# A nanobody against Gar1 from Fervidicoccus fontis

## The starting design

The starting design was a nanobody (VHH) modelled against Gar1, an H/ACA RNA-protein complex protein from Fervidicoccus fontis. All structures and binding outcomes here were computed, and none was measured.

Target sequence: MVKVLLKKLGVIEKVATNNLLLVKITDSKNIPNIGNRVLLPDFRGFGKVMDVIGNVNNPYAVIKPFKKEEDLSKYIGQVLLVDERTFTSRKKK

Starting nanobody: QVQLVESGGGLVQAGGSLRLSCAASGRTSNFRASGWFRQAPGKEREFVAVVSRDGGSIDYAHSVKGRFTISRDNAKNTVYLQMNSLKPEDTAVYYCAVETRINDDYWEMYWGQGTQVTVSS

Predicted structure:
């Protein structure tokens, strides 16, 4: 049995160009690393962090979904999670 | 503590059926979404099916829609996957997963150890 701890990244606020999404980061003190996977609350993989933009008080994560879709607006309001590991259980390259 | 035990896997001929079960024990009152994932040799683990706590929201991977049915029995803390019309490409280790919400900022996901399903042609 495996247990995985996930942390709320924030809520998808708007669709950006080139099939990207902007997530308003809920906790501005916990900025995700570029390349981190983001997950839906039902534990499905959603996409990756491509960039973090905005000012220190109002940061946004730029997310690229794994699945290419023509209409991303349906995701506005969706909570995303990040896998924040404190263990050495991640894969090596 | 939470423990998940999958059962019902095995060897079956193409066109056959299997029913997988995932029994949960321990502190299960906070379980929310439950689901099934699978991993074939040399491939990444992929989503198969998910059901919400109240059973009102269900989703399937495209490759299994119409053939597989997920259900849950909250009184028994058990999630099921009825697999019909099985194909060789369904061969994989099937994993049960459950989601719990700890608070506004943190979730936990629990995974079982997996049960092998092998579909022969």
């Amino acid at each position: 049995m495996v247990k995985v701890l996930l942390k709320k990244l924030g809520v998808i606020e708007k669709v950006a160009t080139n099939n990207l999404l902007l997530v308003k980061i809920t906790d501005s003190k916990n900025i995700p690393n570029i390349g981190n996977r983001v997950l839906l609350p039902d534990f499905r993989g959603f996409g990756k962090v491509m960039d973090v933009i905005g000012n220190v008080n109002n940061p946004y994560a730029v997310i690229k979904p794994f699945k290419k879709e023509e209409d991303l607006s349906k995701y506005i309001g969706q909570v995303l999670l990040v896998d924040e590991r404190t263990f050495t259980s991640r894969k090596k390259k | 503590q939470v423990q998940l035990v999958e059962s019902g896997g095995g060897l079956v001929q193409a066109g056959g059926s299997l029913r997988l079960s995932c029994a949960a024990s321990g502190r299960t009152s906070n379980f929310r979404a439950s689901g099934w994932f699978r991993q074939a040799p040399g491939k990444e683990r992929e989503f198969v099916a998910v059901v919400s706590r109240d059973g009102g929201s269900i989703d399937y991977a495209h490759s299994v829609k119409g053939r597989f049915t997920i259900s849950r029995d909250n009184a028994k803390n058990t999630v099921y996957l009825q697999m019909n019309s099985l194909k060789p490409e369904d061969t994989a280790v099937y994993y049960c997963a459950v989601e719990t919400r700890i608070n506004d900022d943190y979730w936990e996901m629990y995974w079982g150890q997996g049960t092998q399903v092998t579909v022969s042609s």

Numbering is sequential along each chain and follows no antibody scheme.

CDR3 lay alongside the target's N-terminal strand. Binder residues Asp105, Trp107, Met109 and Trp111 made backbone hydrogen bonds to target Lys8, Leu6, Val4 and Val2, respectively. A target loop formed the other main surface: its Phe43 sat among the binder's Phe37, Val50, Ala97, Glu99 and Met109, and its Arg44 lay against binder Phe47 and formed a salt bridge with Asp59.

Each round mutated the baseline, the best design up to that point.

## Side chains along the target's strand and loop

Round 1 tested Gly35Gln+Glu108Phe, and predicted binding strength fell far below the baseline. The variant could not be placed reliably on the target. Glu108 had formed a salt bridge with target Lys3, which phenylalanine cannot do, and glutamine added bulk where Gly35 had grazed target Phe43. Either could have been responsible.

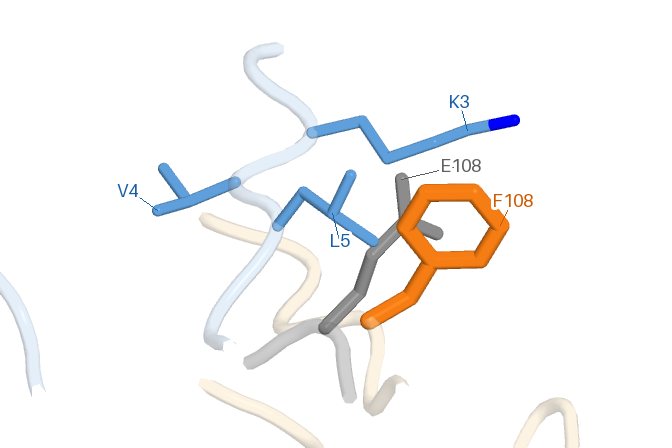
Glu108Phe beside target Lys3, Val4 and Leu5, with the old side chain gray, the new one orange and target residues blue. Each close-up shows one of several predicted models, with close polar atoms joined by dashes; the text counts only contacts that most of the models share.

Round 2 combined Ala33Glu+Gly35Ala+Tyr106Asp, and the modelled hold on the target was much looser, again without a dependable pose. Ala33 had touched target Asp42, and Tyr106 had covered target Leu5 and Lys7. Losing that aromatic cover may have mattered, as may crowding at position 35, but the mutations were not separated.

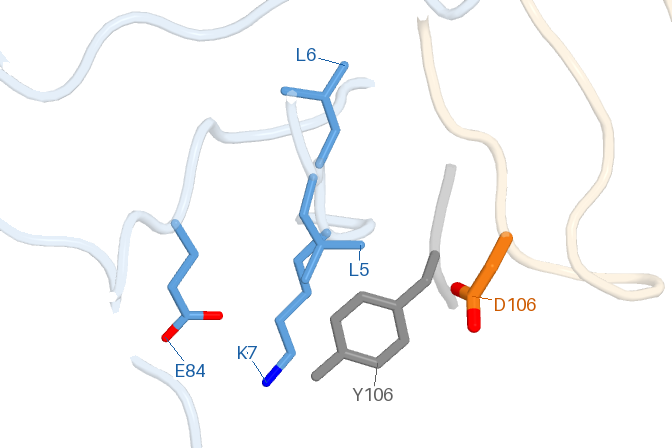
Tyr106Asp near target Leu5, Leu6, Lys7 and Glu84, with the variant laid onto the earlier design's pose.

When Ala97Glu was introduced in round 3, the predicted complex was weaker, and its geometry was uncertain. Ala97 had rested against target Phe43. A larger, charged side chain probably fitted poorly beside that nonpolar ring.

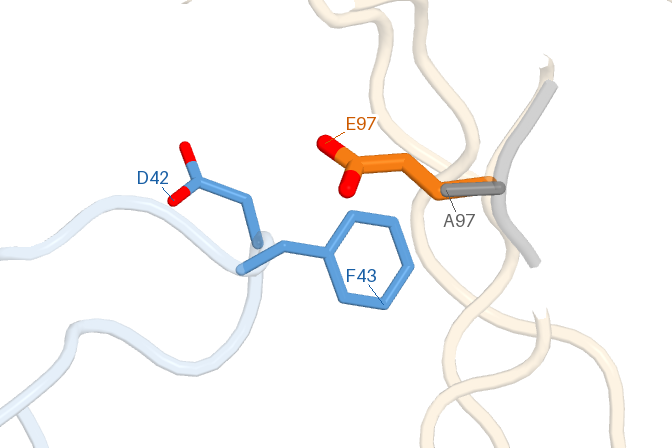
Ala97Glu near target Asp42 and Phe43.

In round 4, computed affinity after Ile102Ala+Tyr110His was reduced. Ile102 had only brushed target Leu5, while Tyr110 had lain against target Met1 and Lys3. Both replacements were smaller, but with no trustworthy pose the cause remained open.

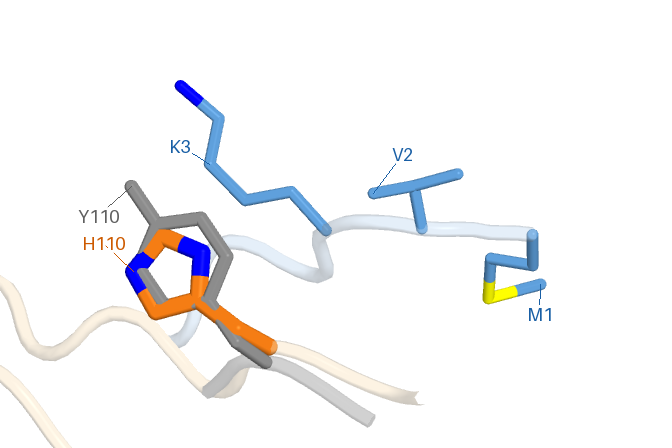
Tyr110His near target Met1, Val2 and Lys3.

## The CDR1 and CDR3 faces of the interface

With Ala33Asp+Asp105Val in round 5, the target was expected to be held about equally tightly. Position 33 shifted its contact from target Asp42 to Phe43. Val105 kept the backbone bond to target Lys8 and also touched Lys7. An acid at position 33 was therefore tolerable in this pairing, although opposing effects could have cancelled.

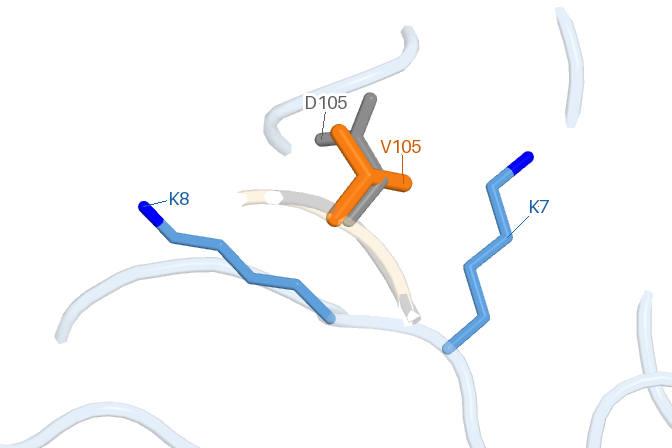
Asp105Val beside target Lys7 and Lys8.

Round 6's Ala33Phe+Trp107Phe variant was predicted to gain affinity. Where alanine had reached only target Asp42, Phe33 spread across Pro41, Asp42 and Phe43, a surface whose rings plausibly suit an aromatic partner. Phe107 retained the backbone bond to target Leu6 and the contact with Leu81, but no longer lay against Lys8.

Elsewhere, binder Met109 traded packing on target Leu6 for Val4, and binder Val50 came off Phe43. Both mutations entered the baseline, with their separate contributions unknown.

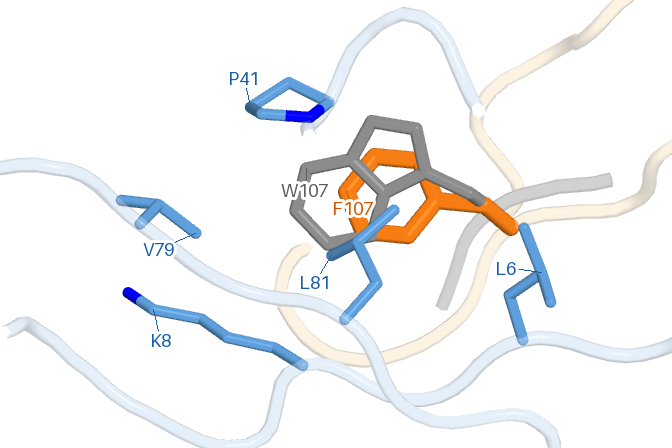
Trp107Phe among target Leu6, Lys8, Pro41, Val79 and Leu81.

In round 7, predicted binding strength for Asp105Leu was higher than for the baseline. The backbone bond to target Lys8 survived, and leucine added packing on Thr26. Its nonpolar side chain seemed to reach a surface that neither aspartate nor the shorter valine had used. Leu105 was carried forward.

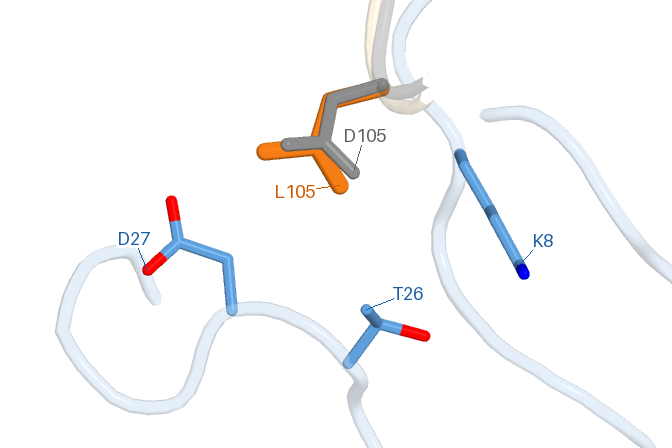
Asp105Leu near target Lys8, Thr26 and Asp27.

Round 8 made the single change Phe33Leu, which loosened the modelled hold. Leucine still met target Asp42 and Phe43 but missed Pro41. Binder Ala97 also lost its packing on Phe43, and Asp59 its packing on Arg44. This suggested that the breadth of the ring mattered beyond hydrophobicity alone, and Phe33 stayed.

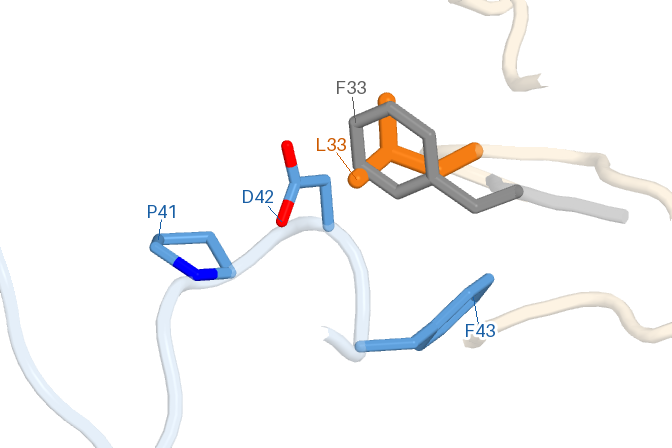
Phe33Leu beside target Pro41, Asp42 and Phe43.

When Phe31Ile+Val98Ile+Glu99Leu was introduced in round 9, the computed complex was tighter. Position 31 made no lasting target contact before or after, and position 98 only skimmed target Phe43. Glu99 had lain against Phe43, whereas Leu99 bridged it and target Leu81.

Replacing a charge between nonpolar residues was the likeliest explanation, though it was not isolated. The gain came despite the loss of binder Arg32's hydrogen bond to the backbone of target Pro41. All three mutations were kept.

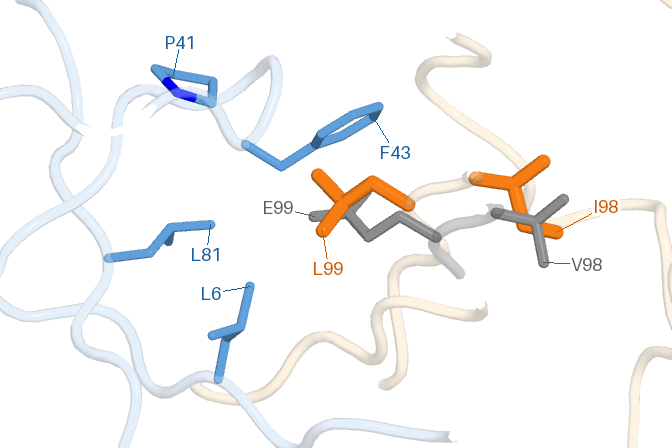
Glu99Leu and Val98Ile near target Leu6, Pro41, Phe43 and Leu81.

## CDR2 at the loop and CDR3 on the strand

In round 10, predicted affinity after Asp59Gly+Tyr106Thr was reduced. Glycine gave up both the salt bridge and the packing with target Arg44. Threonine only grazed target Leu5 and Leu6, where tyrosine had covered Leu5 and Lys7. A new contact between binder Leu105 and target Lys8 apparently did not compensate.

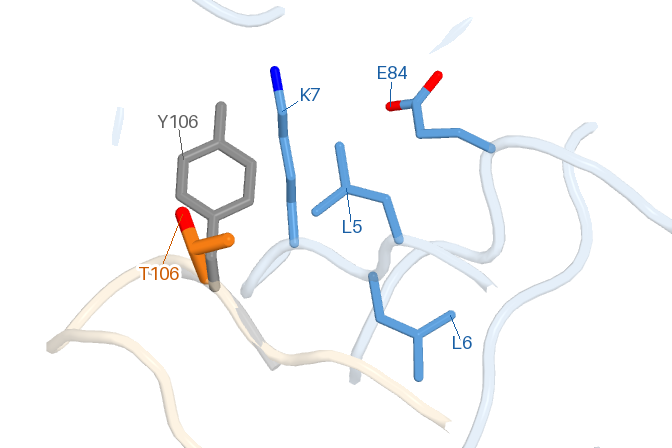
Tyr106Thr near target Leu5, Leu6, Lys7 and Glu84.

With Asp59Tyr+Asp104Ile in round 11, the target was expected to be held far more weakly. Tyr59 still lay against target Arg44 but could not pair with its charge. Position 104 was marginal to target Lys8 in both forms. The lost salt bridge was the clearer suspect, although isoleucine could have disturbed CDR3 itself.

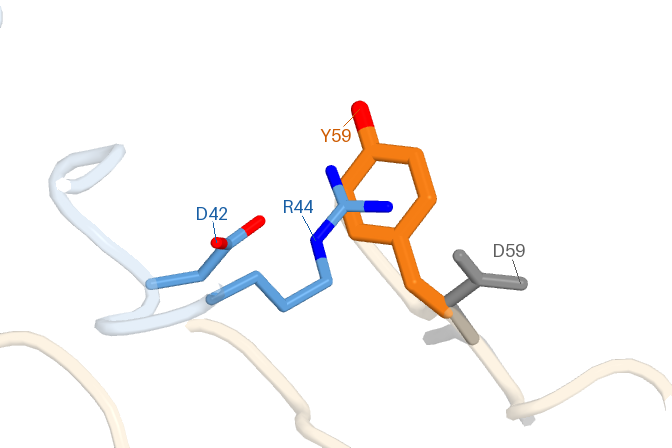
Asp59Tyr beside target Asp42 and Arg44.

Round 12's Met109Gln+Tyr110Asn variant was predicted to gain affinity. Gln109 kept the backbone bond to target Val4 and the packing on Leu6 and Phe43, though not methionine's packing on Val4. Asn110 only brushed target Met1, Val2 and Lys3, giving up tyrosine's closer contacts.

Binder Leu105 gained target Asp27, while binder Trp111 lost its packing on Val2. These contacts did not readily explain the improvement. The pair joined the baseline.

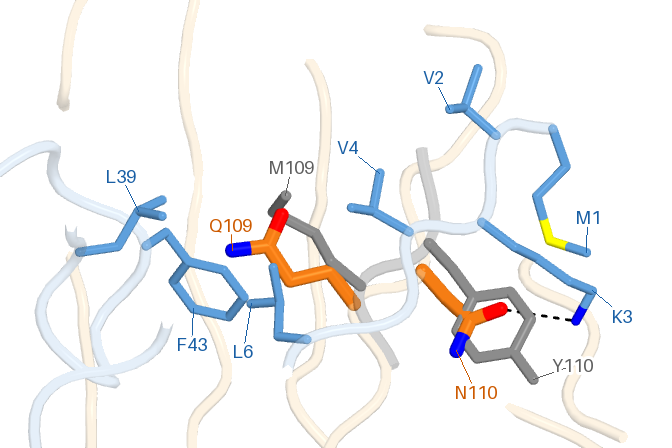
Met109Gln and Tyr110Asn near target Met1, Val2, Lys3, Val4, Leu6, Leu39 and Phe43.

In round 13, computed binding strength for Asp59Leu+Tyr106Gly was far lower than for the baseline, and no reliable pose emerged. The pair removed both the charge partner of target Arg44 and the ring over target Leu5 and Lys7. Glycine may also have made that stretch of CDR3 too flexible.

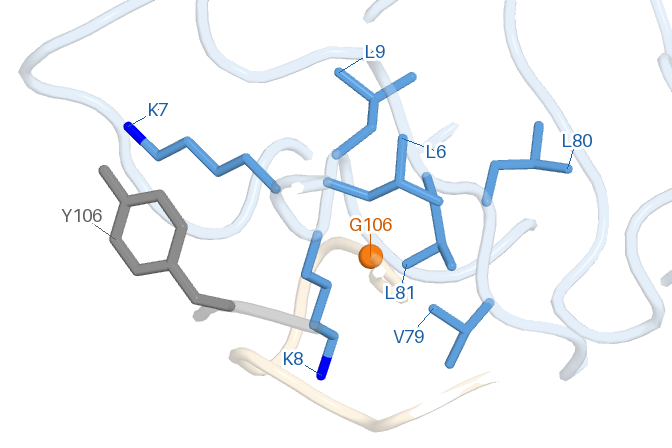
Tyr106Gly near target Leu6 to Leu9 and Val79 to Leu81, with the variant laid onto the earlier design's pose.

Round 14 brought Val50Lys+Asp59Thr, and the modelled hold became much looser. Val50 had by then been touching target Asp42 and Phe43. Lysine formed a salt bridge with Asp42, but left Phe43 and put a positive charge near target Arg44, which Thr59 no longer engaged.

Binder Phe33, Leu99 and Leu105 also lost contact with target Pro41, Leu81 and Thr26, respectively. The new ion pair seemed a poor exchange for so much disruption.

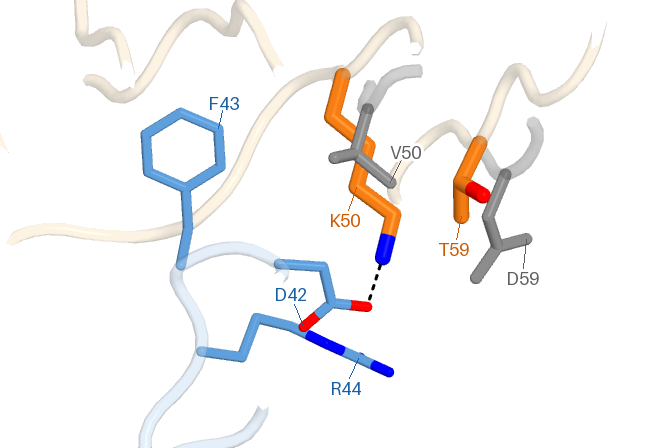
Val50Lys and Asp59Thr near target Asp42, Phe43 and Arg44.

When Gln109Leu was introduced in round 15, the predicted complex was weaker. Leucine kept glutamine's backbone bond to target Val4 and its contacts with Leu6 and Phe43. Binder Trp111 regained packing on target Val2, while binder Leu99 lost a contact with Pro41. These small shifts gave no clear reason, but a more hydrophobic residue did not help here.

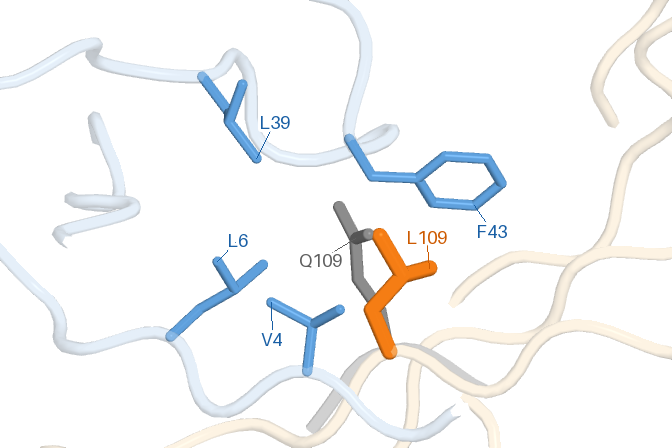
Gln109Leu among target Val4, Leu6, Leu39 and Phe43.

In round 16, computed affinity after Ile98Val+Phe107Leu was greatly reduced. Position 98 still only skimmed target Phe43. Leu107 kept the backbone bond to target Leu6 and the contact with Leu81, and added Lys8. Binder Trp111 touched target Val2 again, while binder Asp59 came close to the like-charged target Asp42.

Because earlier baselines had carried Val98, losing the aromatic ring at 107 was the more plausible cause, though it was not tested alone.

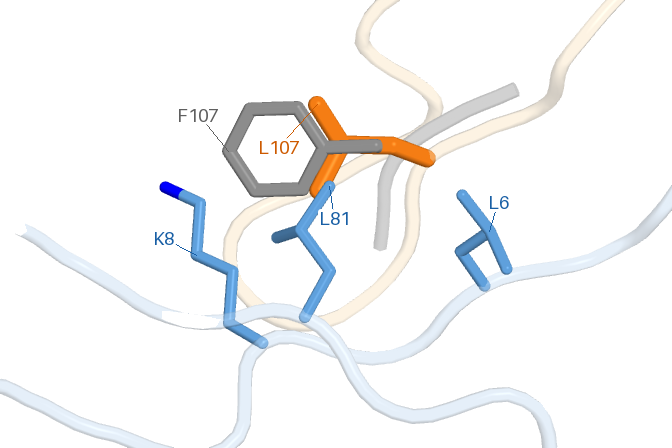
Phe107Leu near target Leu6, Lys8 and Leu81.

## The complex as a whole

The best design was the baseline from round 12, carrying Phe31Ile+Ala33Phe+Val98Ile+Glu99Leu+Asp105Leu+Trp107Phe+Met109Gln+Tyr110Asn. It was predicted to bind far better than the start, with a confidently modelled interface.

Final nanobody: QVQLVESGGGLVQAGGSLRLSCAASGRTSNIRFSGWFRQAPGKEREFVAVVSRDGGSIDYAHSVKGRFTISRDNAKNTVYLQMNSLKPEDTAVYYCAILTRINDLYFEQNWGQGTQVTVSS

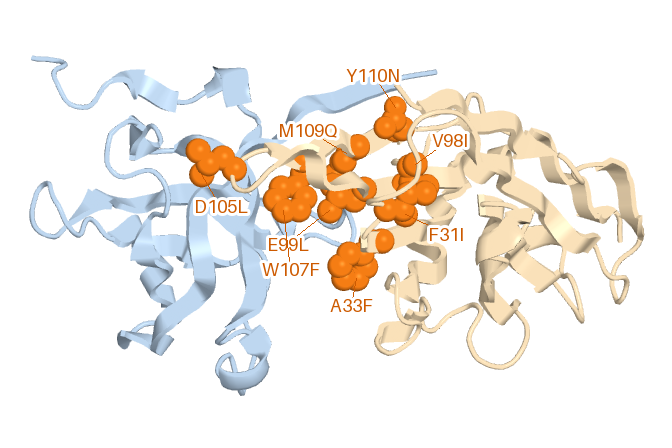
The whole final complex, with the target pale blue, the binder pale orange and side chains that differ from the start as orange spheres.

## What the target wants from a binder

The predictions favored CDR3 paired with the target's N-terminal strand through the backbone of binder positions 105, 107, 109 and 111. Along that stretch they favored leucine at 105 reaching target Thr26 and Asp27, tyrosine at 106 over Leu5 and Lys7, and an aromatic at 107 against Leu81. Glutamine outperformed leucine at 109, and 110 did not need a ring.

Around target Phe43, they favored a largely nonpolar enclosure from the binder's Phe33, Phe37, Val50, Ala97, Leu99 and Trp111, with Phe33 and Leu99 also covering target Pro41. Beside target Arg44, they favored binder Phe47 and an aspartate at 59.

Single mutations argued against glutamate at 97 and leucine at 33 or 109. Every variant that replaced binder Gly35, Asp59 or Tyr106 also lost predicted affinity, as did those with lysine at 50 or leucine at 107. Those changes always came with other mutations, so the case for avoiding each is less certain.